# Antibody mutations at the interface with a ribosomal subunit interface protein

The target is a ribosomal subunit interface protein from Alcaligenaceae.

Target sequence: MQIQINTDSHIQSSTELRERATAIIQQELKHQQQHLTRVELHLSDVNSGKSGAADKRCLIEARPAGLNPLSAEHKAPDIQLAITEAARQLNRALNTAIAKANSK

Starting antibody Fv, numbered sequentially along each chain: VH: QVQLQQSGAELVRPGTSVKMSCKAAGYTLDYIVMGWIKQRPGHGLEWIGDIDPGDGKINYNEKFKVKATLTADTSSVTAYMQLSSLTSEDSAIYYCTRRLFSFAAYWGQGTLVTVSA VL: DIVMTQSPSSLAMSVGQKVTLSCKSSQSLSAGIYNDNYLAWYQQKPGQSPKMLVYFASFRLSGVPDRFIGSGSGTDFTLTISSVQAEDLADYFCQQGFRKPYTFGAGTKLELK

Predicted structure:
């Protein structure tokens, strides 16, 4: 499963951030690998400068084979938490969509 | 912040081929999906396809699958598009783009192709 | 293919006026539990490449002025320019990113009155 990570100008893109995001996505979507070849993220800072605010945003998308695209979004004060919760929401959406596609 | 530099204008004859380039300055292609879009003068925009040079995966609009061939060179951070069997309908501006999800977030300056007898 | 229909084809406005551009799709562009809409808006000034303003119907790309406001869902989308400036005179295109092949509207030309 390939993972693409995009950042806006307010989020420092680094090898460390890319590695941590990749590890989170691989863990949270570990049961979806047979349905997905690619997952894409956009990381942004919505309210930069506010202390303690839920100002980091992760938007995540997948295009499972034979299904409509699915996406999820989460905001949190920490970027890794935003990624984790967005990935969990996407995983739930994938489970629902796959179960629906398998039923008559 | 992303800079896409496209090759210069081409004046070509019908039945020939043309190959244009798009260089992504300052980024590795492993993390950049590059798309191609056609704009005819006075007409709308048409998505041709995209290429991920990291894994070599290519997606074509079926309308262009025979007309266009997408390639990339990871070492030079350059994407290429070859158009074959040129006709007057291929006269257009061709843009390379960097994709954000399924959208064209950044655009090159365009390569004008003019097909004339 | 998903057909994208823009209206009006052209529009003349004075500086400072509010402008609303319409884009309609032949199929719903909404997906997922958060009803994300796979619609982008682009601006193309004369002699220039297109420039993305809005994606996922309402998210402004970094560096796009706040006067550009995308809204809508399902099949009906709008781009609003809250107070038009002279530099906003351009062609505006919508694009669906829901299903390949990705398709564009024919555009709306915004002119100074």
């Amino acid at each position: 499963m390939q993972i693409q990570i995009n950042t806006d100008s307010h989020i420092q893109s680094s090898t460390e951030l890319r590695e941590r995001a990749t590890a989170i996505i691989q863990q949270e979507l570990k049961h979806q690998q047979q349905h997905l070849t690619r997952v894409e993220l956009h990381l942004s800072d919505v309210n930069s400068g506010k202390s303690g605010a839920a100002d980091k945003r992760c938007l995540i998308e997948a295009r499972p084979a034979g299904l409509n695209p699915l996406s999820a979004e989460h905001k949190a004060p920490d970027i890794q938490l935003a990624i984790t919760e967005a990935a969990r929401q996407l995983n739930r959406a994938l489970n629902t969509a796959i179960a629906k596609a398998n039923s008559k | 912040q992303v800079q896409l530099q496209q090759s210069g204008a081409e004046l070509v004859r019908p039945g020939t081929s043309v190959k244009m380039s798009c260089k992504a300055a300052g980024y590795t292609l492993d993390y950049i999906v590059m798309g191609w879009i056609k704009q005819r003068p006075g007409h709308g925009l048409e998505w041709i396809g995209d290429i991920d040079p990291g894994d070599g995966k290519i997606n074509y609009n079926e309308k262009f699958k025979v007309k266009a061939t997408l390639t990339a060179d990871t070492s030079s951070v350059t994407a290429y598009m070859q158009l074959s069997s040129l006709t007057s309908e291929d006269s257009a501006i061709y843009y390379c783009t960097r994709r954000l999800f399924s959208f064209a977030a950044y655009w090159g300056q365009g390569t004008l192709v003019t097909v004339s007898a | 293919d998903i057909v994208m229909t823009q209206s009006p084809s052209s529009l003349a406005m004075s500086v400072g006026q509010k402008v609303t551009l319409s884009c309609k799709s032949s199929q719903s562009l909404s997906a997922g539990i958060y009803n994300d809409n796979y619609l982008a808006w682009y601006q193309q000034k004369p002699g220039q490449s297109p420039k993305m303003l809005v994606y996922f119907a309402s998210f402004r790309l970094s560096g796009v002025p706040d006067r550009f406001i995308g809204s809508g869902s399902g099949t009906d989308f709008t781009l609003t320019i809250s107070s038009v400036q002279a530099e906003d005179l351009a062609d505006y295109f919508c694009q669906q990113g829901f299903r390949k092949p990705y398709t564009f509207g024919a555009g709306t030309k915004l002119e100074l009155k």

All structures here are computed, and mutants are judged by their predicted interfaces, not by measured affinity.

## CDR3 and the heavy-chain loops

Light F98Y, in CDR-L3, scores below the starting design, which remains the parent, meaning the best design so far. Light Phe98 packs against Asn68 and Pro69 in a target loop while its backbone hydrogen-bonds to target Arg63. Tyrosine keeps the Arg63 and Pro69 contacts but exchanges packing on Asn68 for a hydrogen bond, apparently a poor trade.

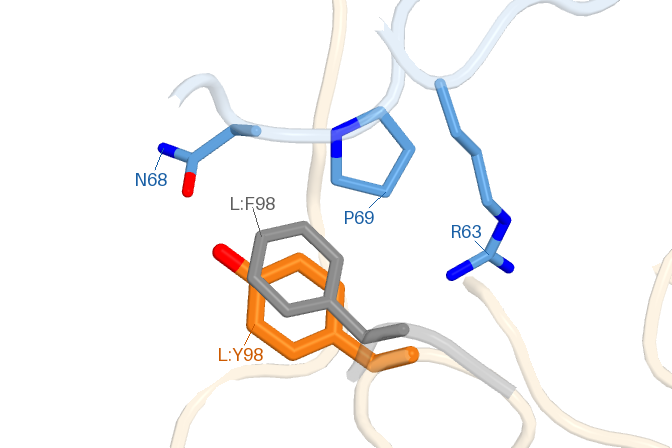
Light F98Y beside Arg63, Asn68 and Pro69, with the old side chain gray, the new one orange and target residues blue. The close-ups each come from a single predicted structure, whose polar contacts are dashed; the discussion ignores those that don't recur across predictions.

Heavy D55H, R98S and L100Y together reduce predicted binding greatly. In the parent, heavy Asp55 of CDR-H2 grazes target Gln2. In CDR-H3, heavy Arg98 hydrogen-bonds to target Asn6, and heavy Leu100 rests on Asn6 and His42. The mutant cannot be placed reliably on the target, so its contacts are unknown and no single mutation can be blamed.

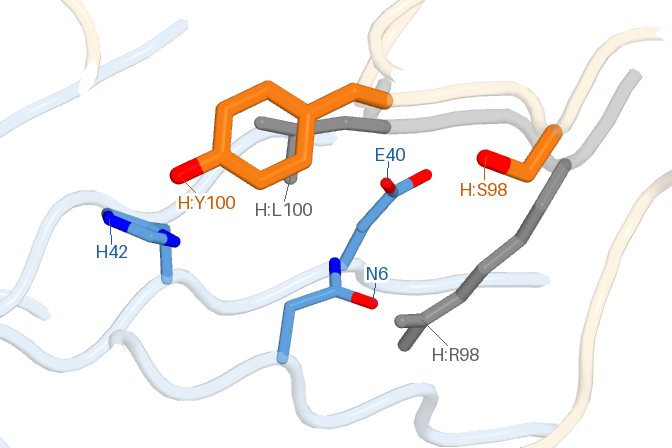
Heavy L100Y and R98S near target Asn6, Glu40 and His42.

Light G97N, in CDR-L3, also scores far below the parent. The backbone of light Gly97 hydrogen-bonds to target Arg63, whereas the mutant yields no dependable model of the complex. Glycine may allow a backbone shape or a close approach that asparagine cannot.

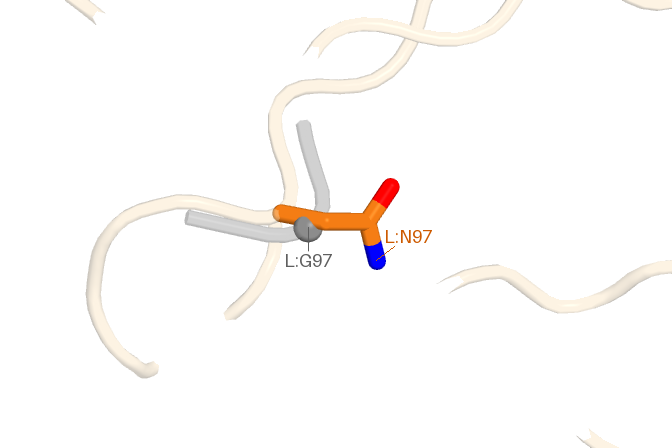
Light G97N, with no target residue near enough to be drawn.

With heavy D55N, predicted binding is improved, and this mutant becomes the parent. Where aspartate only brushed target Gln2, asparagine packs against it and forms a hydrogen bond. A neutral amide can both donate and accept such bonds, which plausibly suits a glutamine partner. Elsewhere, light Tyr55 gains packing on target Leu59, while light Tyr34 loses its packing on target Ala72 and its hydrogen bond to Gln89.

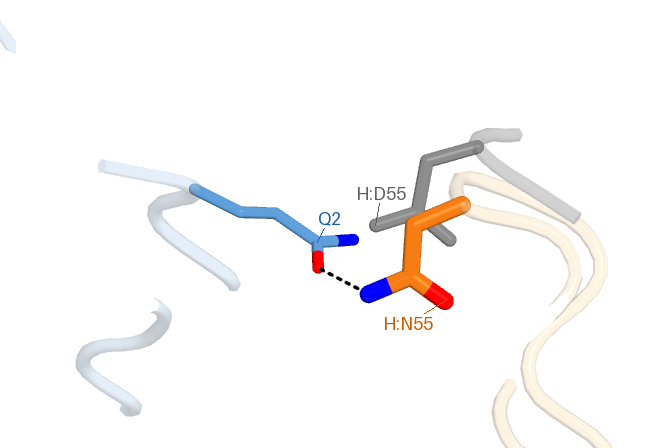
Heavy D55N beside target Gln2.

## CDR1 and CDR-H3 along the target's strands

The combination of heavy Y31F, light Y34T and light K100Y scores above the parent and is carried forward. In CDR-L1, light Tyr34 packed on target Gln89; the smaller threonine instead lies against the strand residue Ser71 and hydrogen-bonds to its backbone. Neighbouring light Ile33 gains packing on target Leu70. In CDR-H1, heavy Phe31 gives up the tyrosine's contacts with target Gln2 and Gln4, and light position 100, in CDR-L3, has no persistent contact before or after. A closer fit of CDR-L1 could explain the gain, but none of these mutations is tested alone.

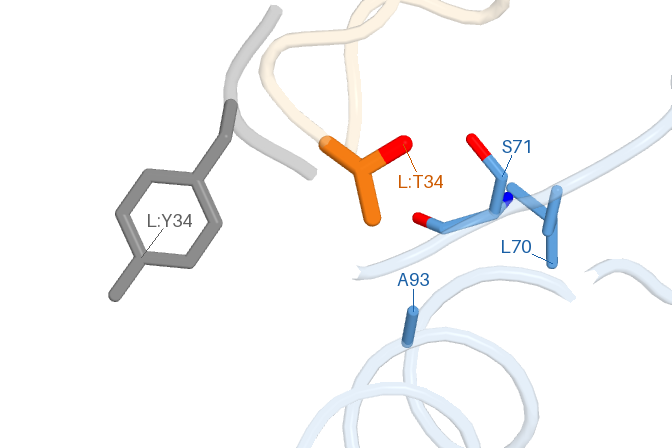
Light Y34T near target Leu70, Ser71 and Ala93, with the old binder laid onto the new pose.

Heavy L100Y on its own sharply reduces predicted binding. Tyrosine packs on target Asn6 and His42 as leucine does, and even adds a hydrogen bond to His42. However, heavy Asn55 and light Thr34 lose their hydrogen bonds to target Gln2 and Ser71, and light Phe59 leaves target Leu59. These scattered losses suggest that the larger ring shifts the antibody's seating.

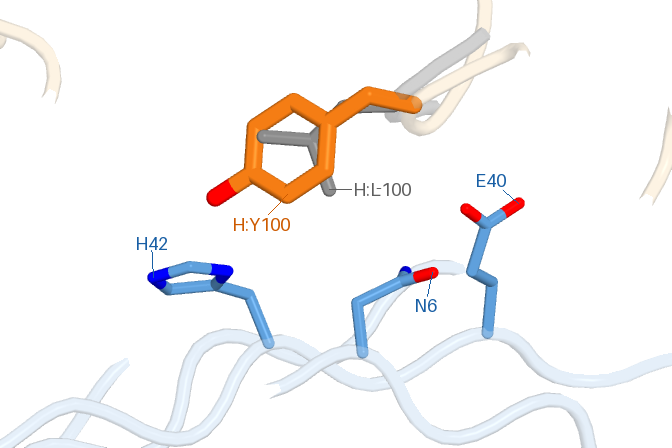
Heavy L100Y among target Asn6, Glu40 and His42.

Light D36F, in CDR-L1, scores above the parent and replaces it. Aspartate hydrogen-bonded to and packed on target Ser71, whereas phenylalanine spreads across Leu59, Ser71, Ala72 and Glu73. Light Tyr38 now supplies a hydrogen bond to Ser71. The ring probably helps by covering the nonpolar leucine and alanine, and removing a negative charge near target Glu73 may also contribute.

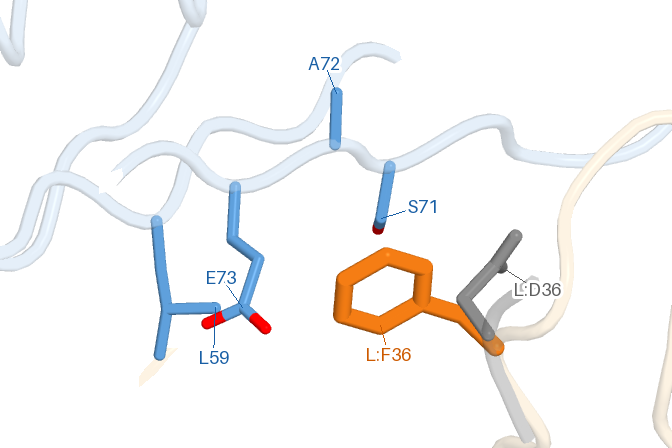
Light D36F against target Leu59, Ser71, Ala72 and Glu73.

Predicted binding is greatly reduced by heavy L29D, K57E and L100Y together. Heavy positions 29, in CDR-H1, and 57, in CDR-H2, make no lasting target contact in either design, and heavy Tyr100 retains leucine's packing on target Asn6 and His42. The contacts do not explain the drop, although the tyrosine's earlier result makes it the main suspect.

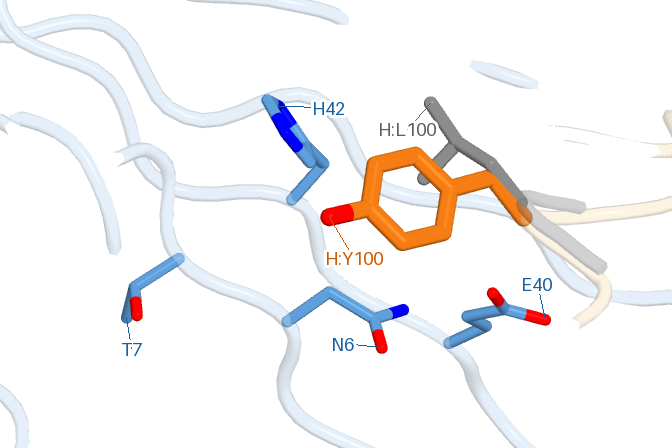
Heavy L100Y near target Asn6, Thr7, Glu40 and His42.

## The rim of the interface

Heavy L29D with light A31Q and F59K leaves predicted binding essentially unchanged, and the parent is kept. Heavy Asp29 forms a salt bridge with target Arg18, where leucine had no steady partner. In CDR-L1, light Gln31 packs on target Asn68 and Leu70, which alanine only skimmed. In CDR-L2, light Phe59 covered target Arg57, Leu59 and Glu73; lysine keeps the Leu59 packing and pairs with Glu73, but brings a positive charge close to Arg57. Light Tyr55 also gains a hydrogen bond to Arg57. Gains and costs may cancel, or each may matter little.

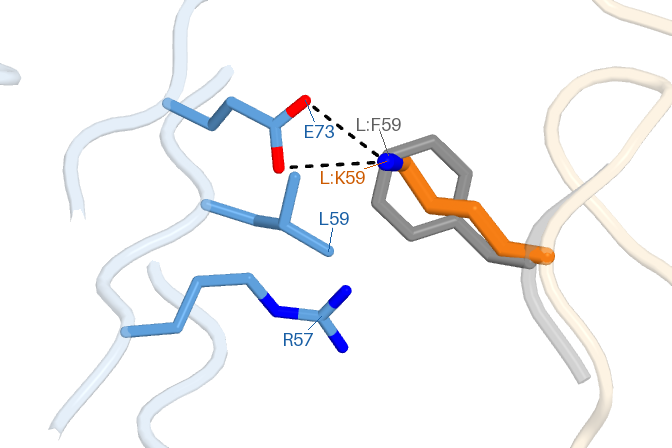
Light F59K beside target Arg57, Leu59 and Glu73.

A mutant carrying light A31Q, F98L and R99Q scores below the parent. Light Gln31 again packs on target Asn68 and Leu70, but CDR-L3 loosens its hold on Asn68. Light Leu98 keeps only the Pro69 packing and the backbone bond to Arg63, and light Gln99 lacks the arginine's hydrogen bond to Asn68. The mutations cannot be separated, yet both replacements of light Phe98 lose packing on Asn68, suggesting that this contact matters.

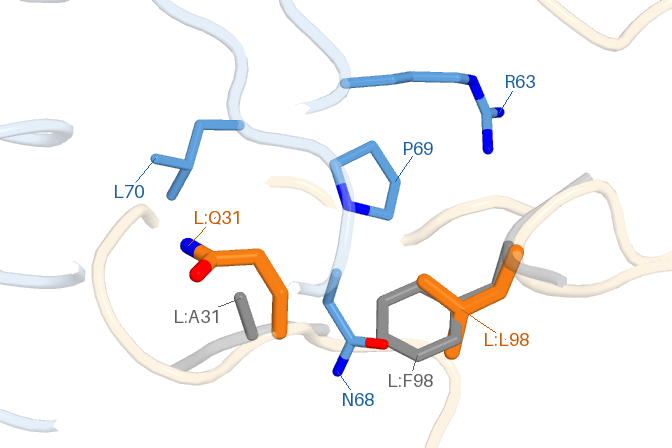
Light F98L and A31Q near target Arg63, Asn68, Pro69 and Leu70.

Heavy I32Q, in CDR-H1, scores about level with the parent and is not retained. Isoleucine scarcely reaches target Gln4, while glutamine packs on it and hydrogen-bonds to both Gln4 and Asn6. These bonds may merely replace ones that the polar groups would otherwise make with water.

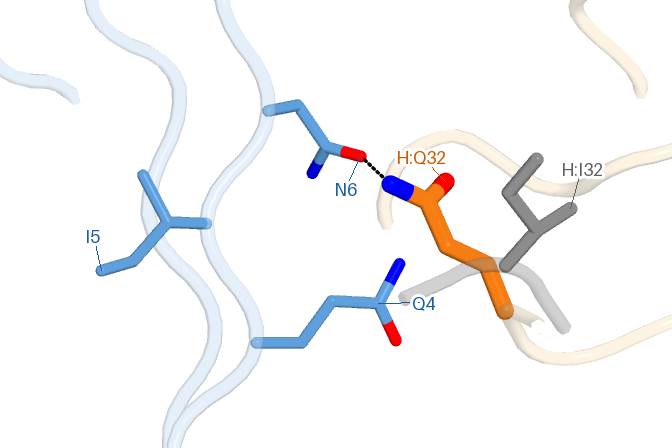
Heavy I32Q beside target Gln4, Ile5 and Asn6.

## Around target Glu40, Glu61 and Arg63

Heavy L100Y, made alone in the parent that now carries light Phe36, again scores far below it. Both side chains pack on target Asn6 and His42, so the contacts offer no explanation. The tyrosine is nonetheless sufficient to account for a large drop like that seen when it accompanied heavy L29D and K57E.

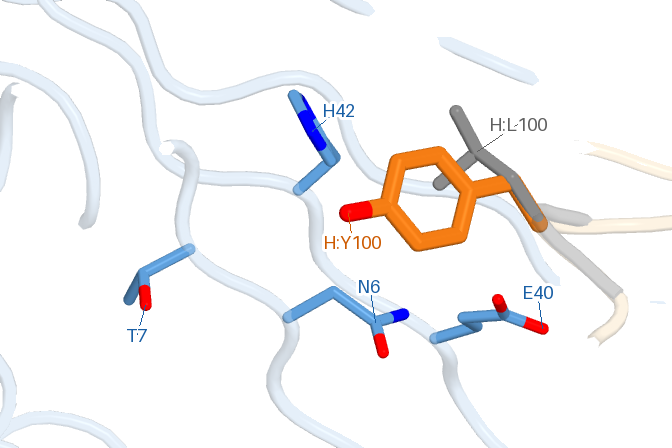
Heavy L100Y next to target Asn6, Thr7, Glu40 and His42.

Combining heavy D52W and R99E with light T34I reduces predicted binding substantially. In CDR-H2, heavy Trp52 packs on target Arg38 in place of the aspartate's hydrogen bond to Gln2. In CDR-H3, heavy Glu99 removes a positive charge from beside target Arg38 but lies at the edge of contact with the acidic Glu40. Light Ile34 hardly meets target Ser71, on which threonine packed. Heavy Asp30 gains a salt bridge to target Arg18, but heavy Ser102 loses its bond to Arg63, and light Ile33 leaves Leu70 and Ala93. The disturbance spans both chains and cannot be assigned to one mutation.

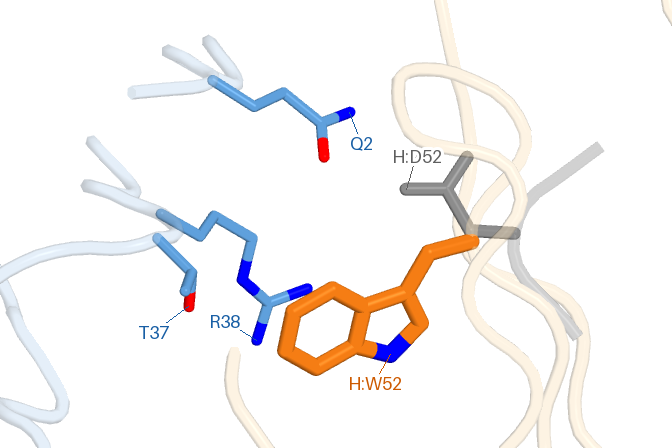
Heavy D52W near target Gln2, Thr37 and Arg38.

Heavy F101L, in CDR-H3, scores far below the parent. Heavy Phe101 lies across target Glu40, Leu41, His42, Leu59 and Glu61, with a backbone hydrogen bond to Glu40. Leucine preserves that bond but no longer reaches Leu41 or His42, and light Tyr38 loses its packing on target Glu61. New contacts nearby, including a bond from heavy Ser102 to Glu61, do not compensate. This face of the target's strands seems to need the breadth of a ring.

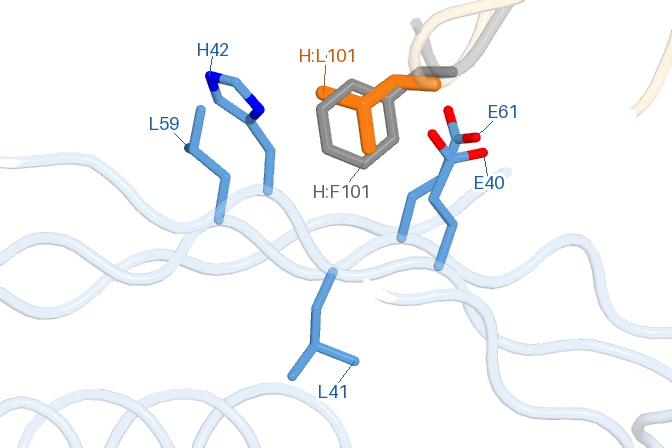
Heavy F101L over target Glu40, Leu41, His42, Leu59 and Glu61.

For heavy Y27R and L100S with light Y38Q, predicted binding is greatly reduced. Heavy position 27, in CDR-H1, has no stable target contact either way. Heavy Ser100 only grazes target Asn6 and Glu40, giving up leucine's packing on Asn6 and His42. In CDR-L1, light Gln38 still packs on target Pro69, but swaps the tyrosine's packing on Glu61 for a hydrogen bond and loses the bond to Ser71. Either loss of packing could be responsible.

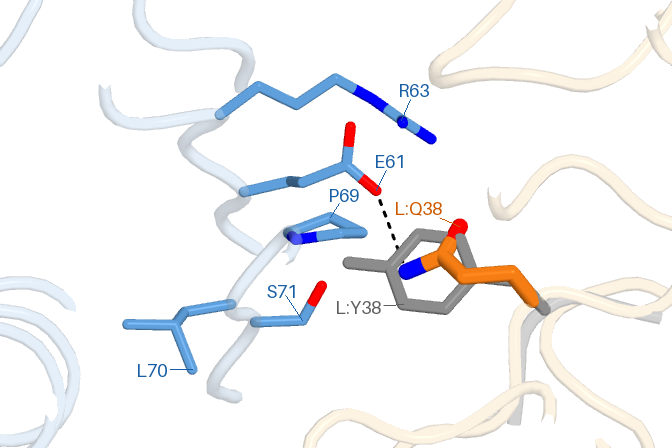
Light Y38Q near target Glu61, Arg63, Pro69, Leu70 and Ser71.

Heavy L100S alone also scores far below the parent, so the preceding result says little about light Gln38. Serine again makes only glancing contact with target Asn6 and Glu40 and leaves His42 uncovered. Since tyrosine fares badly too, the site appears to need a nonpolar side chain of about leucine's size and shape.

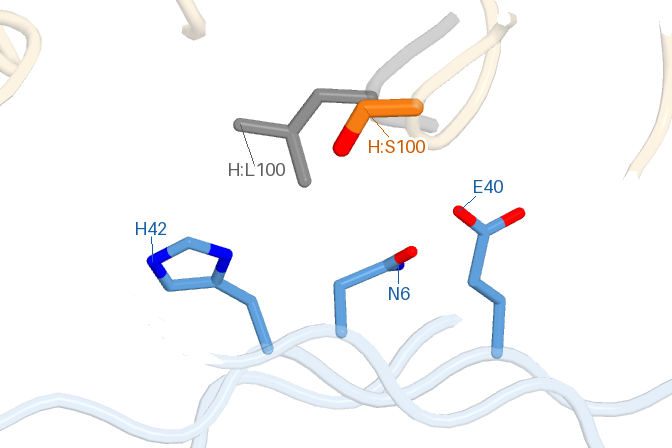
Heavy L100S beside target Asn6, Glu40 and His42.

With light Y102W, in CDR-L3, predicted binding is effectively unchanged, and the parent stands. Tryptophan packs on target Arg63, which tyrosine only brushes. Aromatic rings often pair well with arginine, but this one may add little because several antibody residues already hold Arg63.

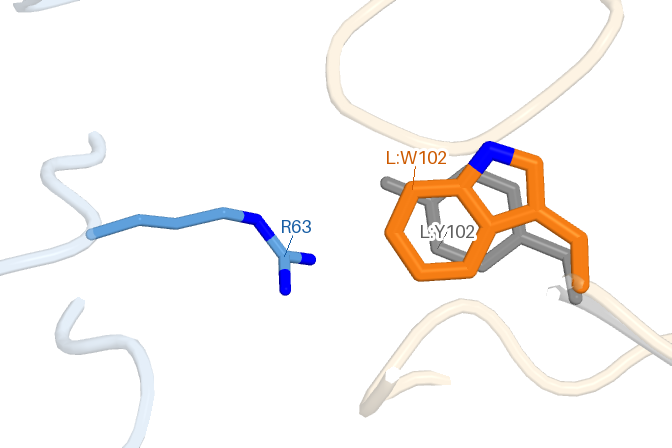
Light Y102W beside target Arg63.

Light Y38R scores far below the parent. Arginine keeps the tyrosine's packing on target Pro69 and its hydrogen bond to Ser71, and replaces packing on Glu61 with a salt bridge. It also places a positive charge near target Arg63, which loses its bond to heavy Ser102, while heavy Phe101 loses contact with target Leu41. Repulsion and the missing ring probably outweigh the salt bridge and the extra contacts gained by light Ala31 and Thr34.

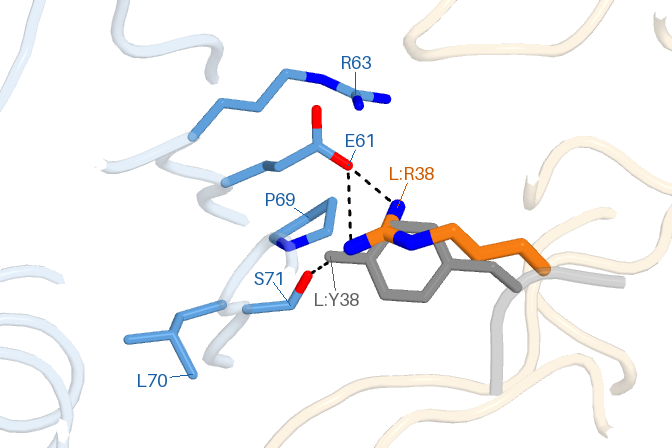
Light Y38R among target Glu61, Arg63, Pro69, Leu70 and Ser71.

## What the target asks of a binder

The best design carries heavy Y31F and D55N with light Y34T, D36F and K100Y. It scores far above the starting design, and its interface is predicted with confidence.

Final sequence: VH: QVQLQQSGAELVRPGTSVKMSCKAAGYTLDFIVMGWIKQRPGHGLEWIGDIDPGNGKINYNEKFKVKATLTADTSSVTAYMQLSSLTSEDSAIYYCTRRLFSFAAYWGQGTLVTVSA VL: DIVMTQSPSSLAMSVGQKVTLSCKSSQSLSAGITNFNYLAWYQQKPGQSPKMLVYFASFRLSGVPDRFIGSGSGTDFTLTISSVQAEDLADYFCQQGFRYPYTFGAGTKLELK

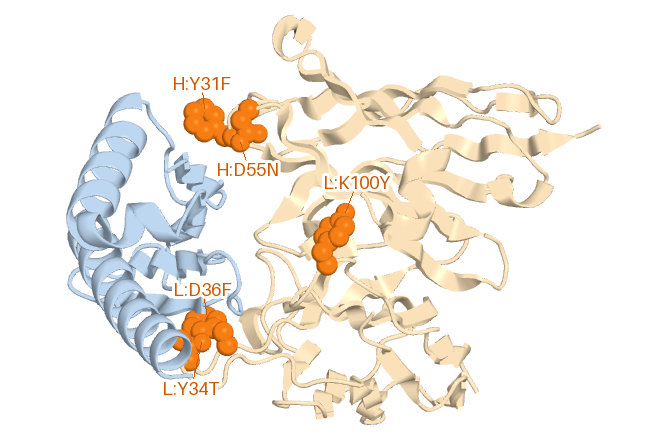
The final complex, with the target pale blue, the binder pale orange and side chains that differ from the start shown as orange spheres.

The predictions favor broad, well-fitted packing across the target's strands. Heavy Phe101 covers the surface from target Glu40 and His42 to Glu61, and heavy Leu100 fits against Asn6 and His42. Light Phe36 covers target Leu59 and Ser71 through Glu73, while light Tyr38 packs on Glu61 and Pro69. At the target's Arg63 to Pro69 loop, the preferred residues are light Gly97 and Phe98, whose backbones both bond to Arg63.

Around this core, the predictions favor a neutral amide at heavy 55, facing target Gln2. The best design also keeps heavy Asp52 bonded to Gln2 and heavy Arg98 to Asn6, with light Thr34 on Ser71 and light Ile33 against Leu70 and the helical Ala93 and Ala97, although none of these is tested in isolation.

The models disfavor tyrosine or serine at heavy 100, leucine at heavy 101, asparagine at light 97, tyrosine at light 98, and arginine at light 38, beside target Arg63. An added hydrogen bond or salt bridge is not enough in itself, and here it often brings no predicted gain, particularly when it displaces existing packing.